# Antibody Fv mutations against an exosome protein from a Thermoplasmatota archaeon

Target sequence: MVTFHYIEFKTYCHATENLDKVKKAIENLVGQELEMEVSDAEGYYGNPIKILEGKISRNREMDAFFDRLPREIIKRLLDDLERRIDERCNFFFRIDKGKAYDEEFSLTRGDYSIRVRARVESYPSRKETAVEKMEEYLPFGKESA

Starting Fv, numbered sequentially along each chain: VH: QVQLQESGPGLVAPSQSLSITCTVSGFFLDDYYMNWVRQPPGKGLEWLGMINFSGNTYYNSALKSRLSISKDNSKSQVFLKMNSLHTDDTARYYCARQYRRRFPYWGQGTTVTVSS VL: DIVLTQSPASLSASVGETVTITCRASGNIDNYLAWYQQKQGKSPQLLVYYASTLADGVPSRFSGSGSGTQYSLKINSLQPDDFGSYYCQHYSYSSVTFGGGTKLEIK

Structure prediction before any mutation:
């Protein structure tokens, strides 16, 4: 069964940050080396920033990503599913970038984050269907039943 | 071994409040959604409400104004409170542990009779 | 809110017979339907989830089917232990609904 079309990861690398360390933070989160598109942009004050974007689309890699997330993250995602899934069936959350570099994963609302966007495959393509699918999919309290 | 056990007052007068405790063992309460369901004598199952991982609560809309669910994860207890009791609230009250969209584990239930 | 309508409300049958109980939803529930058995004086027991998946330990003479708004529980070769009440259930986001129940009695 296909659960997602793909999962995208996006973050910023500010002028004062090391690009290789920012790449490592994303790769720690994804659990593998990731080919990323790096593009140049300007911050609010005109300061140079880089945008890092990566994507996984193989079912095994996408399942493994969610299977590695800490239980506490999965619990918070489950509690908040309807707020985190939009009308286009995108499932959003943010991971603390600094902690991810240290291989510690936690949800954040802050801008110092890795933005995760998972495009849920649902038929029909409706938010309600995507929410129901994610409630069944997310790997928490695995029971032998 | 998963176990759920409801404990309540048995007999309660109309207009008073009902308090029932569900004590659980064999699992960490903060890892599961917990639900309350009641069954009047000879009648069907009626969902009352649930409490999620973070302690947020959701209720049967017809009863919401009278219901309060809470929990104490450290004591492995879930609590149901219902105010302004009527004789129609006479029922067997169950707690149930949720897994995804279903309830594989139920307590034995406790009977509450609302009578003067 | 989704409303579940079970039929029949009661049913008499003999050991060895095959029976079918139905559950109709007021809107499409995409197979997110569970069935419970409740024996006299006991707590409900999960039989089927996701419309057709048997819970652990449930005999294969039980089967669930359906899609969209129409669902059924079939019991082949009724055993004495199968008499009791049966309920369908749907979990919608933050809301749970049970059908009105079907009482299965020995003929």
């Amino acid at each position: 069964m296909v659960t997602f079309h793909y999962i995208e990861f996006k973050t910023y690398c500010h002028a004062t940050e090391n690009l290789d360390k920012v790449k490592k933070a994303i790769e720690n989160l994804v659990g593998q080396e990731l080919e990323m598109e790096v593009s140049d942009a300007e911050g609010y004050y005109g300061n140079p920033i880089k945008i890092l974007e990566g994507k996984i689309s193989r079912n095994r890699e996408m399942d493994a990503f969610f299977d590695r997330l800490p239980r506490e993250i999965i619990k918070r995602l489950l509690d908040d599913l309807e707020r985190r899934i939009d009308e286009r069936c995108n499932f959003f959350f943010r991971i603390d970038k600094g902690k991810a570099y240290d291989e510690e994963f936690s949800l954040t609302r802050g801008d110092y984050s890795i933005r995760v966007r998972a495009r849920v495959e649902s038929y029909p393509s409706r938010k309600e269907t995507a929410v129901e699918k994610m409630e069944e999919y997310l790997p928490f309290g695995k029971e032998s039943a | 071994q998963v176990q759920l056990q409801e404990s309540g007052p048995g007999l309660v007068a109309p207009s008073q409040s009902l308090s029932i405790t569900c004590t659980v063992s064999g699992f960490f309460l903060d890892d599961y959604y917990m639900n309350w369901v009641r069954q009047p004598p000879g009648k069907g199952l009626e969902w009352l409400g649930m409490i999620n991982f973070s302690g947020n609560t959701y209720y049967n809309s017809a009863l919401k104004s009278r219901l309060s669910i809470s929990k104490d994860n450290s004591k492995s207890q879930v609590f149901l409170k219902m105010n302004s009791l009527h004789t129609d609230d006479t029922a067997r009250y169950y707690c149930a542990r949720q897994y995804r969209r279903r309830f594989p584990y139920w307590g034995q239930g406790t009977t509450v009779t609302v009578s003067s | 809110d989704i409303v579940l309508t079970q039929s029949p409300a009661s049913l008499s049958a003999s050991v060895g017979e095959t029976v079918t109980i139905t559950c109709r939803a007021s809107g499409n529930i995409d197979n997110y339907l569970a069935w419970y058995q409740q024996k006299q004086g006991k707590s409900p027991q999960l039989l089927v989830y996701y419309a057709s998946t048997l819970a652990d330990g449930v005999p294969s003479r039980f089967s669930g089917s359906g899609s969209g708004t129409q669902y059924s529980l079939k019991i082949n070769s009724l055993q004495p232990d199968d008499f009791g009440s049966y309920y369908c259930q749907h979990y919608s986001y933050s809301s749970v609904t049970f059908g009105g129940g079907t009482k299965l009695e020995i003929k």

All structures and effects on binding here came from computer prediction, and none was measured.

## 1. Heavy-chain R102G + P104L

In the starting design, the first template, these CDR-H3 residues only grazed the target: R102 at E136 and A145, P104 at E143. The variant was predicted to be a far worse binder and had no reliable pose. Such faint contacts hardly explain that, but adding glycine and removing proline may have loosened the loop.

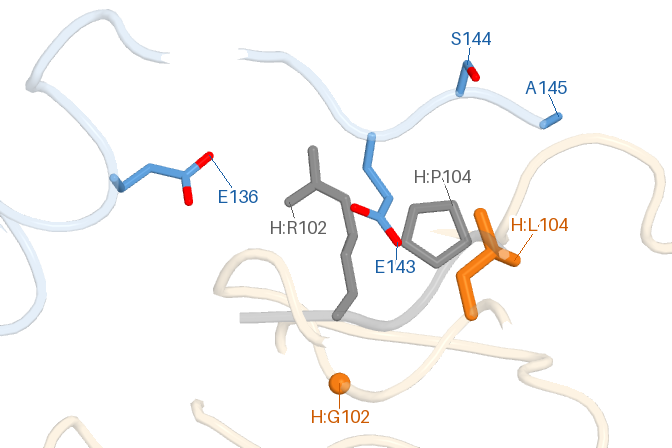
Heavy-chain R102G + P104L near target E136, E143, S144 and A145, with old side chains gray, new ones orange and target residues blue. These views use one predicted model apiece and draw its polar contacts as dashes; the text follows the consensus of the predictions, so the two can differ.

## 2. Heavy-chain F53V + light-chain Y32K

Heavy-chain F53 lay against target K75, L78, D79 and F140, and light-chain Y32 against target E132. The change severely hurt predicted binding. No convincing complex emerged. Valine may have been too small for the F53 patch, though either mutation could have been responsible.

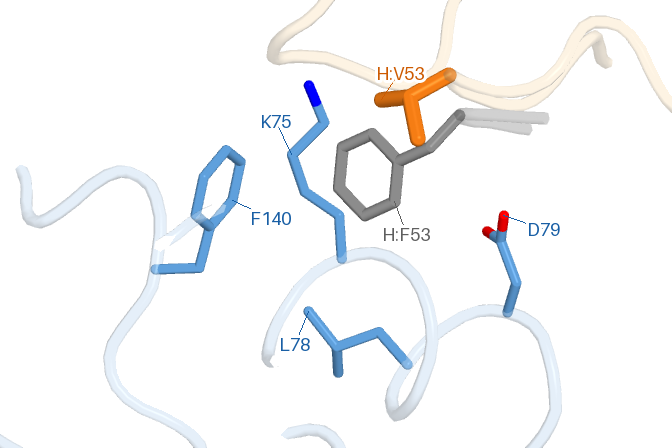
Heavy-chain F53V, overlaid on the template's pose, with target K75, L78, D79 and F140.

## 3. Heavy-chain Y33S + F53Y + light-chain D30V

Heavy-chain Y33 hydrogen-bonded to target D79 and the L78 backbone, near the F53 patch. Light-chain D30 paired with target R126 but sat near the like-charged E132. This sequence was modelled as binding much more loosely, with its placement uncertain. Losing polar anchors or crowding the patch with a hydroxyl could each have contributed.

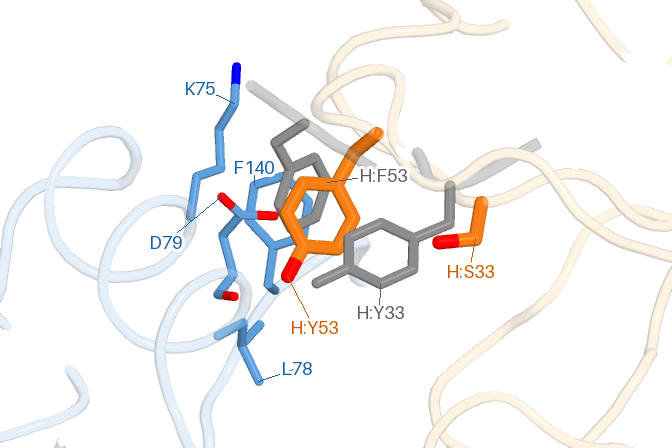
Heavy-chain Y33S + F53Y beside target K75, L78, D79 and F140.

## 4. Heavy-chain R97K

R97, in CDR-H3, formed a salt bridge with target E143. The variant was predicted to bind about as well as the template, which was retained. Lysine scarcely reached E143, while light-chain D30 and Y93 picked up target T129 and E128, respectively. The bridge was apparently dispensable or compensated for.

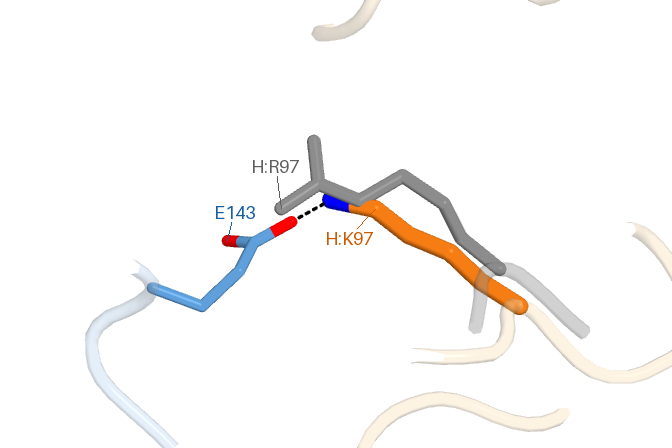
Heavy-chain R97K with target E143.

## 5. Heavy-chain D31P + N52Q + light-chain Y49G

Heavy-chain D31 formed salt bridges with target R71 and K75, and N52 rested on target D79. Light-chain framework Y49 brushed target A145. The change badly hurt computed binding and left no trustworthy pose. Lost charge pairing or distorted loops were plausible causes, but the mutations could not be separated.

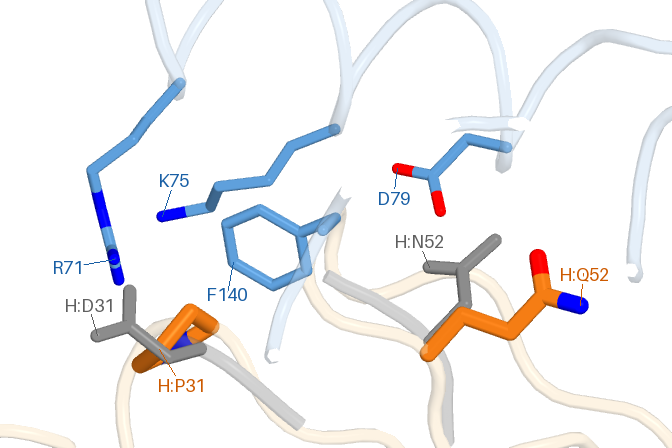
Heavy-chain D31P + N52Q, overlaid on the template's pose, with target R71, K75, D79 and F140.

## 6. Heavy-chain D30S + Y58F

D30, in CDR-H1, held target K75 through a salt bridge and a backbone hydrogen bond. Y58, in CDR-H2, had no steady contact. This sequence was predicted to bind more tightly and became the template. S30 kept only the backbone bond, F58 stayed clear of the target, and heavy-chain Y99 lost its hydrogen bond to target E143. The contacts did not explain the gain.

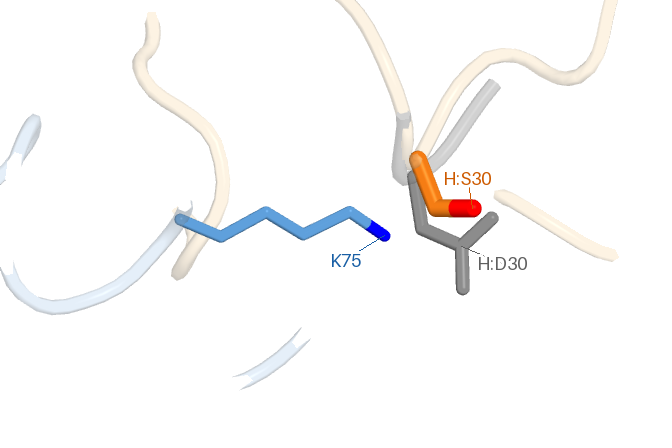
Heavy-chain D30S with target K75.

## 7. Heavy-chain S30D + N52L + light-chain Y93R

Heavy-chain S30 bonded to target K75, heavy-chain N52 touched target D79, and light-chain Y93, in CDR-L3, leaned on target E82. The variant was a far better predicted binder and became the template.

The pose shifted. R93 formed salt bridges with target E82 and E135, hydrogen-bonded to the L78 and D79 backbones, and packed against L81 and V131. D30 regained its salt bridge, L52 stayed on D79, and heavy-chain Y33 moved to target E135 and F140. Arginine's long, positively charged side chain seemed well suited to this acidic site between helices, although the credit belonged to the combination.

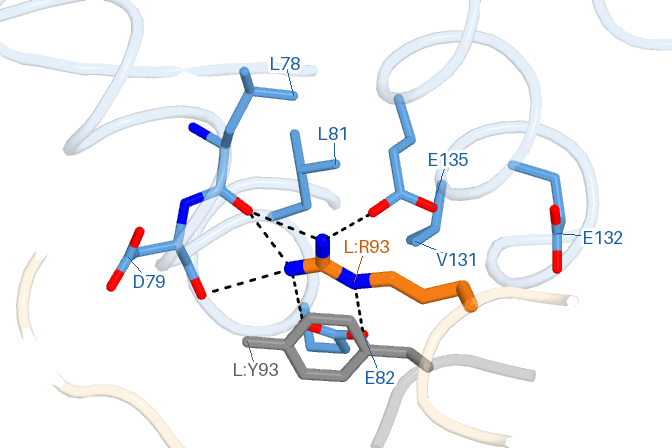
Light-chain Y93R among target L78, D79, L81, E82, V131, E132 and E135.

## 8. Light-chain Y91F

Y91, in CDR-L3, packed against target E135 and hydrogen-bonded to it. The change greatly hurt predicted binding. F91 made no lasting contact, the pose shifted, and heavy-chain Y33 also left E135. Since only a hydroxyl was removed, a polar link to that glutamate probably helped hold the arrangement together.

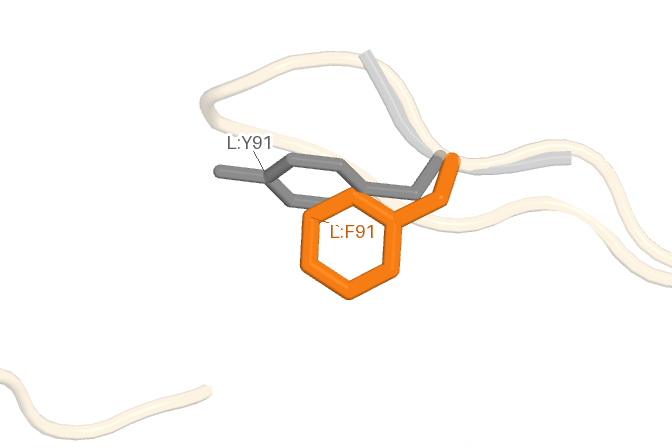
Light-chain Y91F, with the template overlaid on the new pose and no target residue close enough to draw.

## 9. Heavy-chain F58I + light-chain R93S

Heavy-chain F58 now touched target E82, while light-chain R93 bridged target E82 and E135. This sequence was modelled as binding far more loosely. I58 lost contact, and S93 only skimmed the site. Serine presumably lacked the necessary reach and charge, though the missing F58 ring may also have mattered.

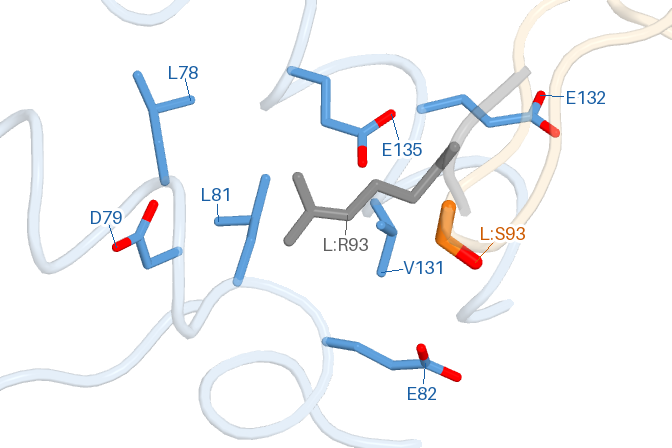
Light-chain R93S with target L78, D79, L81, E82, V131, E132 and E135.

## 10. Heavy-chain R100Y

R100, in CDR-H3, hydrogen-bonded to the backbones of target E135 and L138 and lay against F140. The variant was predicted to be a much worse binder. Tyrosine packed against E135, E136 and F140 but made neither backbone bond. Packing apparently could not replace arginine's hydrogen bonds to carbonyls at the helix end.

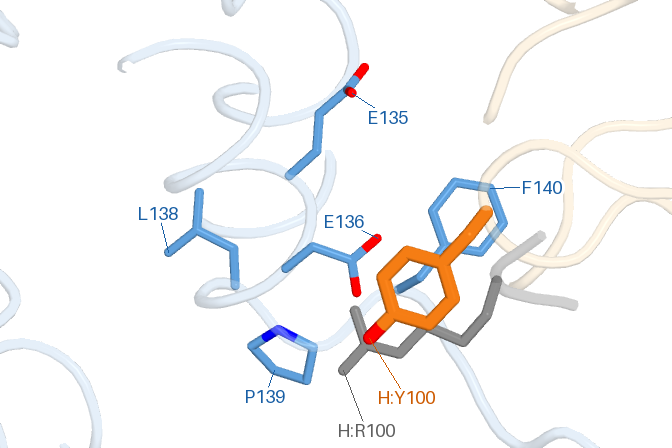
Heavy-chain R100Y with target E135, E136, L138, P139 and F140.

## 11. Heavy-chain N56S + Y105V + light-chain R93H

Heavy-chain N56 hydrogen-bonded to target D79, heavy-chain Y105 grazed target S144, and light-chain R93 spanned target E82 and E135. The change sharply hurt computed binding. S56 let go, and V105 only brushed E143. H93 touched E82 and hydrogen-bonded to E135 but formed no salt bridges. Shorter, mostly neutral histidine was probably a poor substitute, though its effect was not isolated.

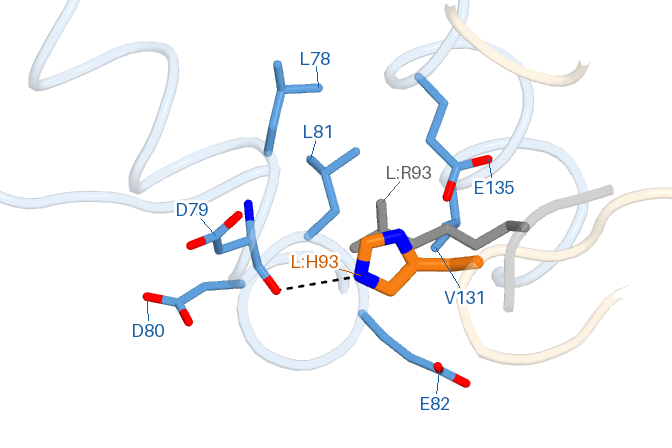
Light-chain R93H with target L78, D79, L81, E82, V131 and E135.

## 12. Heavy-chain S54I

S54, in CDR-H2, touched target D79 and bonded to it through its own backbone. This sequence was predicted to bind more tightly and became the template. Isoleucine kept that bond and extended the packing to target K75 and R76. It likely covered the hydrocarbon stems of those side chains, showing how a charged surface can offer nonpolar contact.

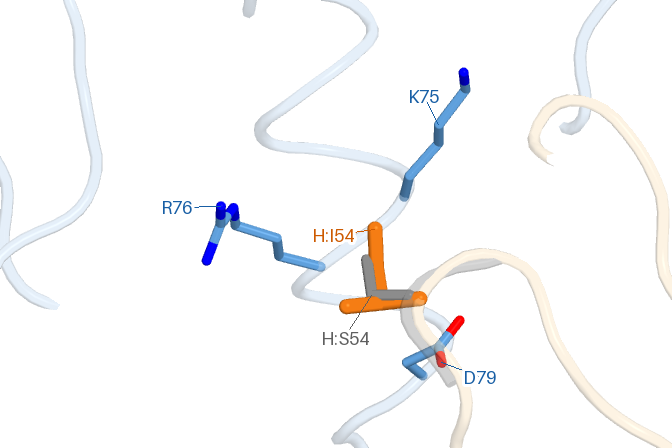
Heavy-chain S54I with target K75, R76 and D79.

## 13. Light-chain Y91R

Y91 still packed against and hydrogen-bonded to target E135. The variant was about as good a predicted binder as the template, which stayed in place. Arginine formed a salt bridge with E135 instead. Together with Y91F, this suggested that the position needed a polar partner for the glutamate more than an aromatic ring.

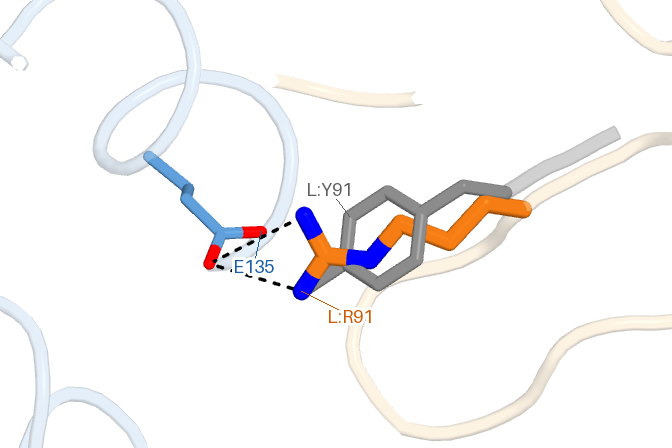
Light-chain Y91R with target E135.

## 14. Heavy-chain Y33F + F53L + R101T

Y33 hydrogen-bonded to target E135, F53 packed against target K75, L78 and F140, and R101 formed salt bridges with target E132 and E136. The change heavily hurt modelled binding. F33 kept its packing without the hydrogen bond, L53 no longer reached F140, and T101 hardly met the glutamates. Any of these losses could have contributed.

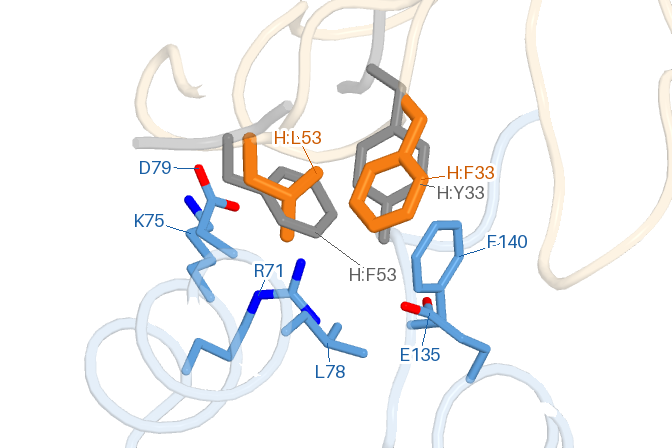
Heavy-chain Y33F + F53L with target R71, K75, L78, D79, E135 and F140.

## 15. Heavy-chain L52G + Y99N

L52 rested on target D79. Y99, in CDR-H3, lay along the target's F140–E143 loop and hydrogen-bonded to the G141 backbone. This sequence was expected to bind far more loosely. No dependable pose was found, perhaps because shrinking both side chains removed too much packing surface.

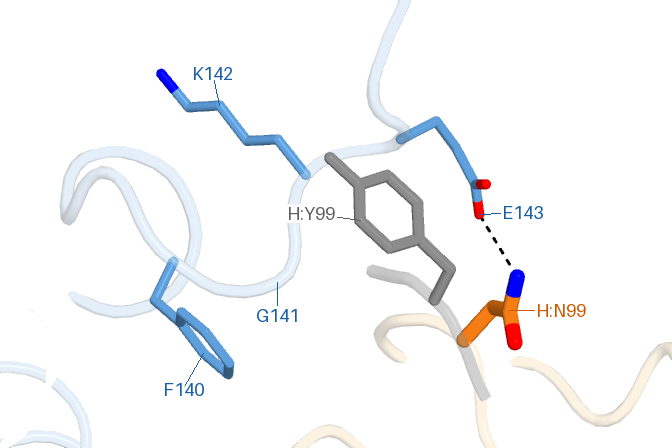
Heavy-chain Y99N with target F140, G141, K142 and E143.

## 16. Heavy-chain D30G + R101Y

D30 bonded to target K75 through its backbone and sat near the like-charged E72, while R101 paired with target E132 and E136. The variant was a worse predicted binder. G30 kept the backbone bond, but Y101 only grazed E136. Since serine had been tolerated at position 30, the lost salt bridges were the likelier cause, though glycine's flexibility could also have mattered.

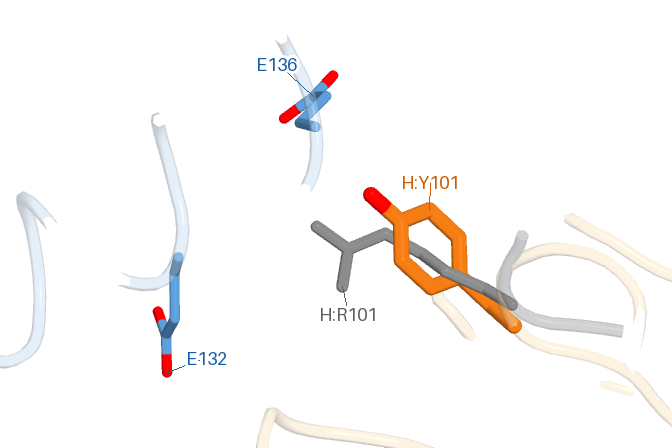
Heavy-chain R101Y with target E132 and E136.

## What the predictions favored

Variant 12 was the best design, predicted to bind far better than the start and with a confidently modelled interface. It carried heavy-chain N52L + S54I + Y58F and light-chain Y93R.

Final sequence: VH: QVQLQESGPGLVAPSQSLSITCTVSGFFLDDYYMNWVRQPPGKGLEWLGMILFIGNTFYNSALKSRLSISKDNSKSQVFLKMNSLHTDDTARYYCARQYRRRFPYWGQGTTVTVSS VL: DIVLTQSPASLSASVGETVTITCRASGNIDNYLAWYQQKQGKSPQLLVYYASTLADGVPSRFSGSGSGTQYSLKINSLQPDDFGSYYCQHYSRSSVTFGGGTKLEIK

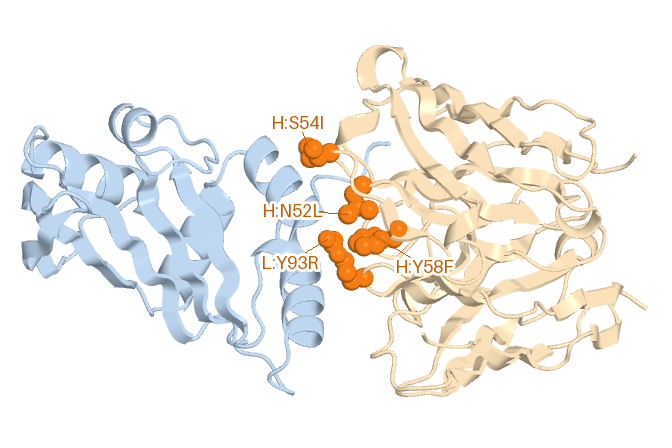
The final complex, with the target pale blue, the binder pale orange and side chains differing from the start as orange spheres.

The predictions favored long, positive side chains facing the target's acidic helices: light-chain R93 between E82 and E135, and heavy-chain R101 beside E132 and E136. Target E135 was central, taking a hydrogen bond from heavy-chain Y33 and either tyrosine or arginine at light-chain 91. Heavy-chain R100 appeared to need its bonds to the target backbone.

Around target K75–D79, they favored hydrophobic heavy-chain F53 and I54, with CDR-H2 hydrogen bonds to D79 preserved. Heavy-chain Y99 covered the target's F140–E143 loop.

The clearest things to avoid were phenylalanine at light-chain 91 and tyrosine at heavy-chain 100, each tested alone. Replacing light-chain R93 or heavy-chain F53, Y99 or R101 was also disfavored, although that evidence came only from combined mutations.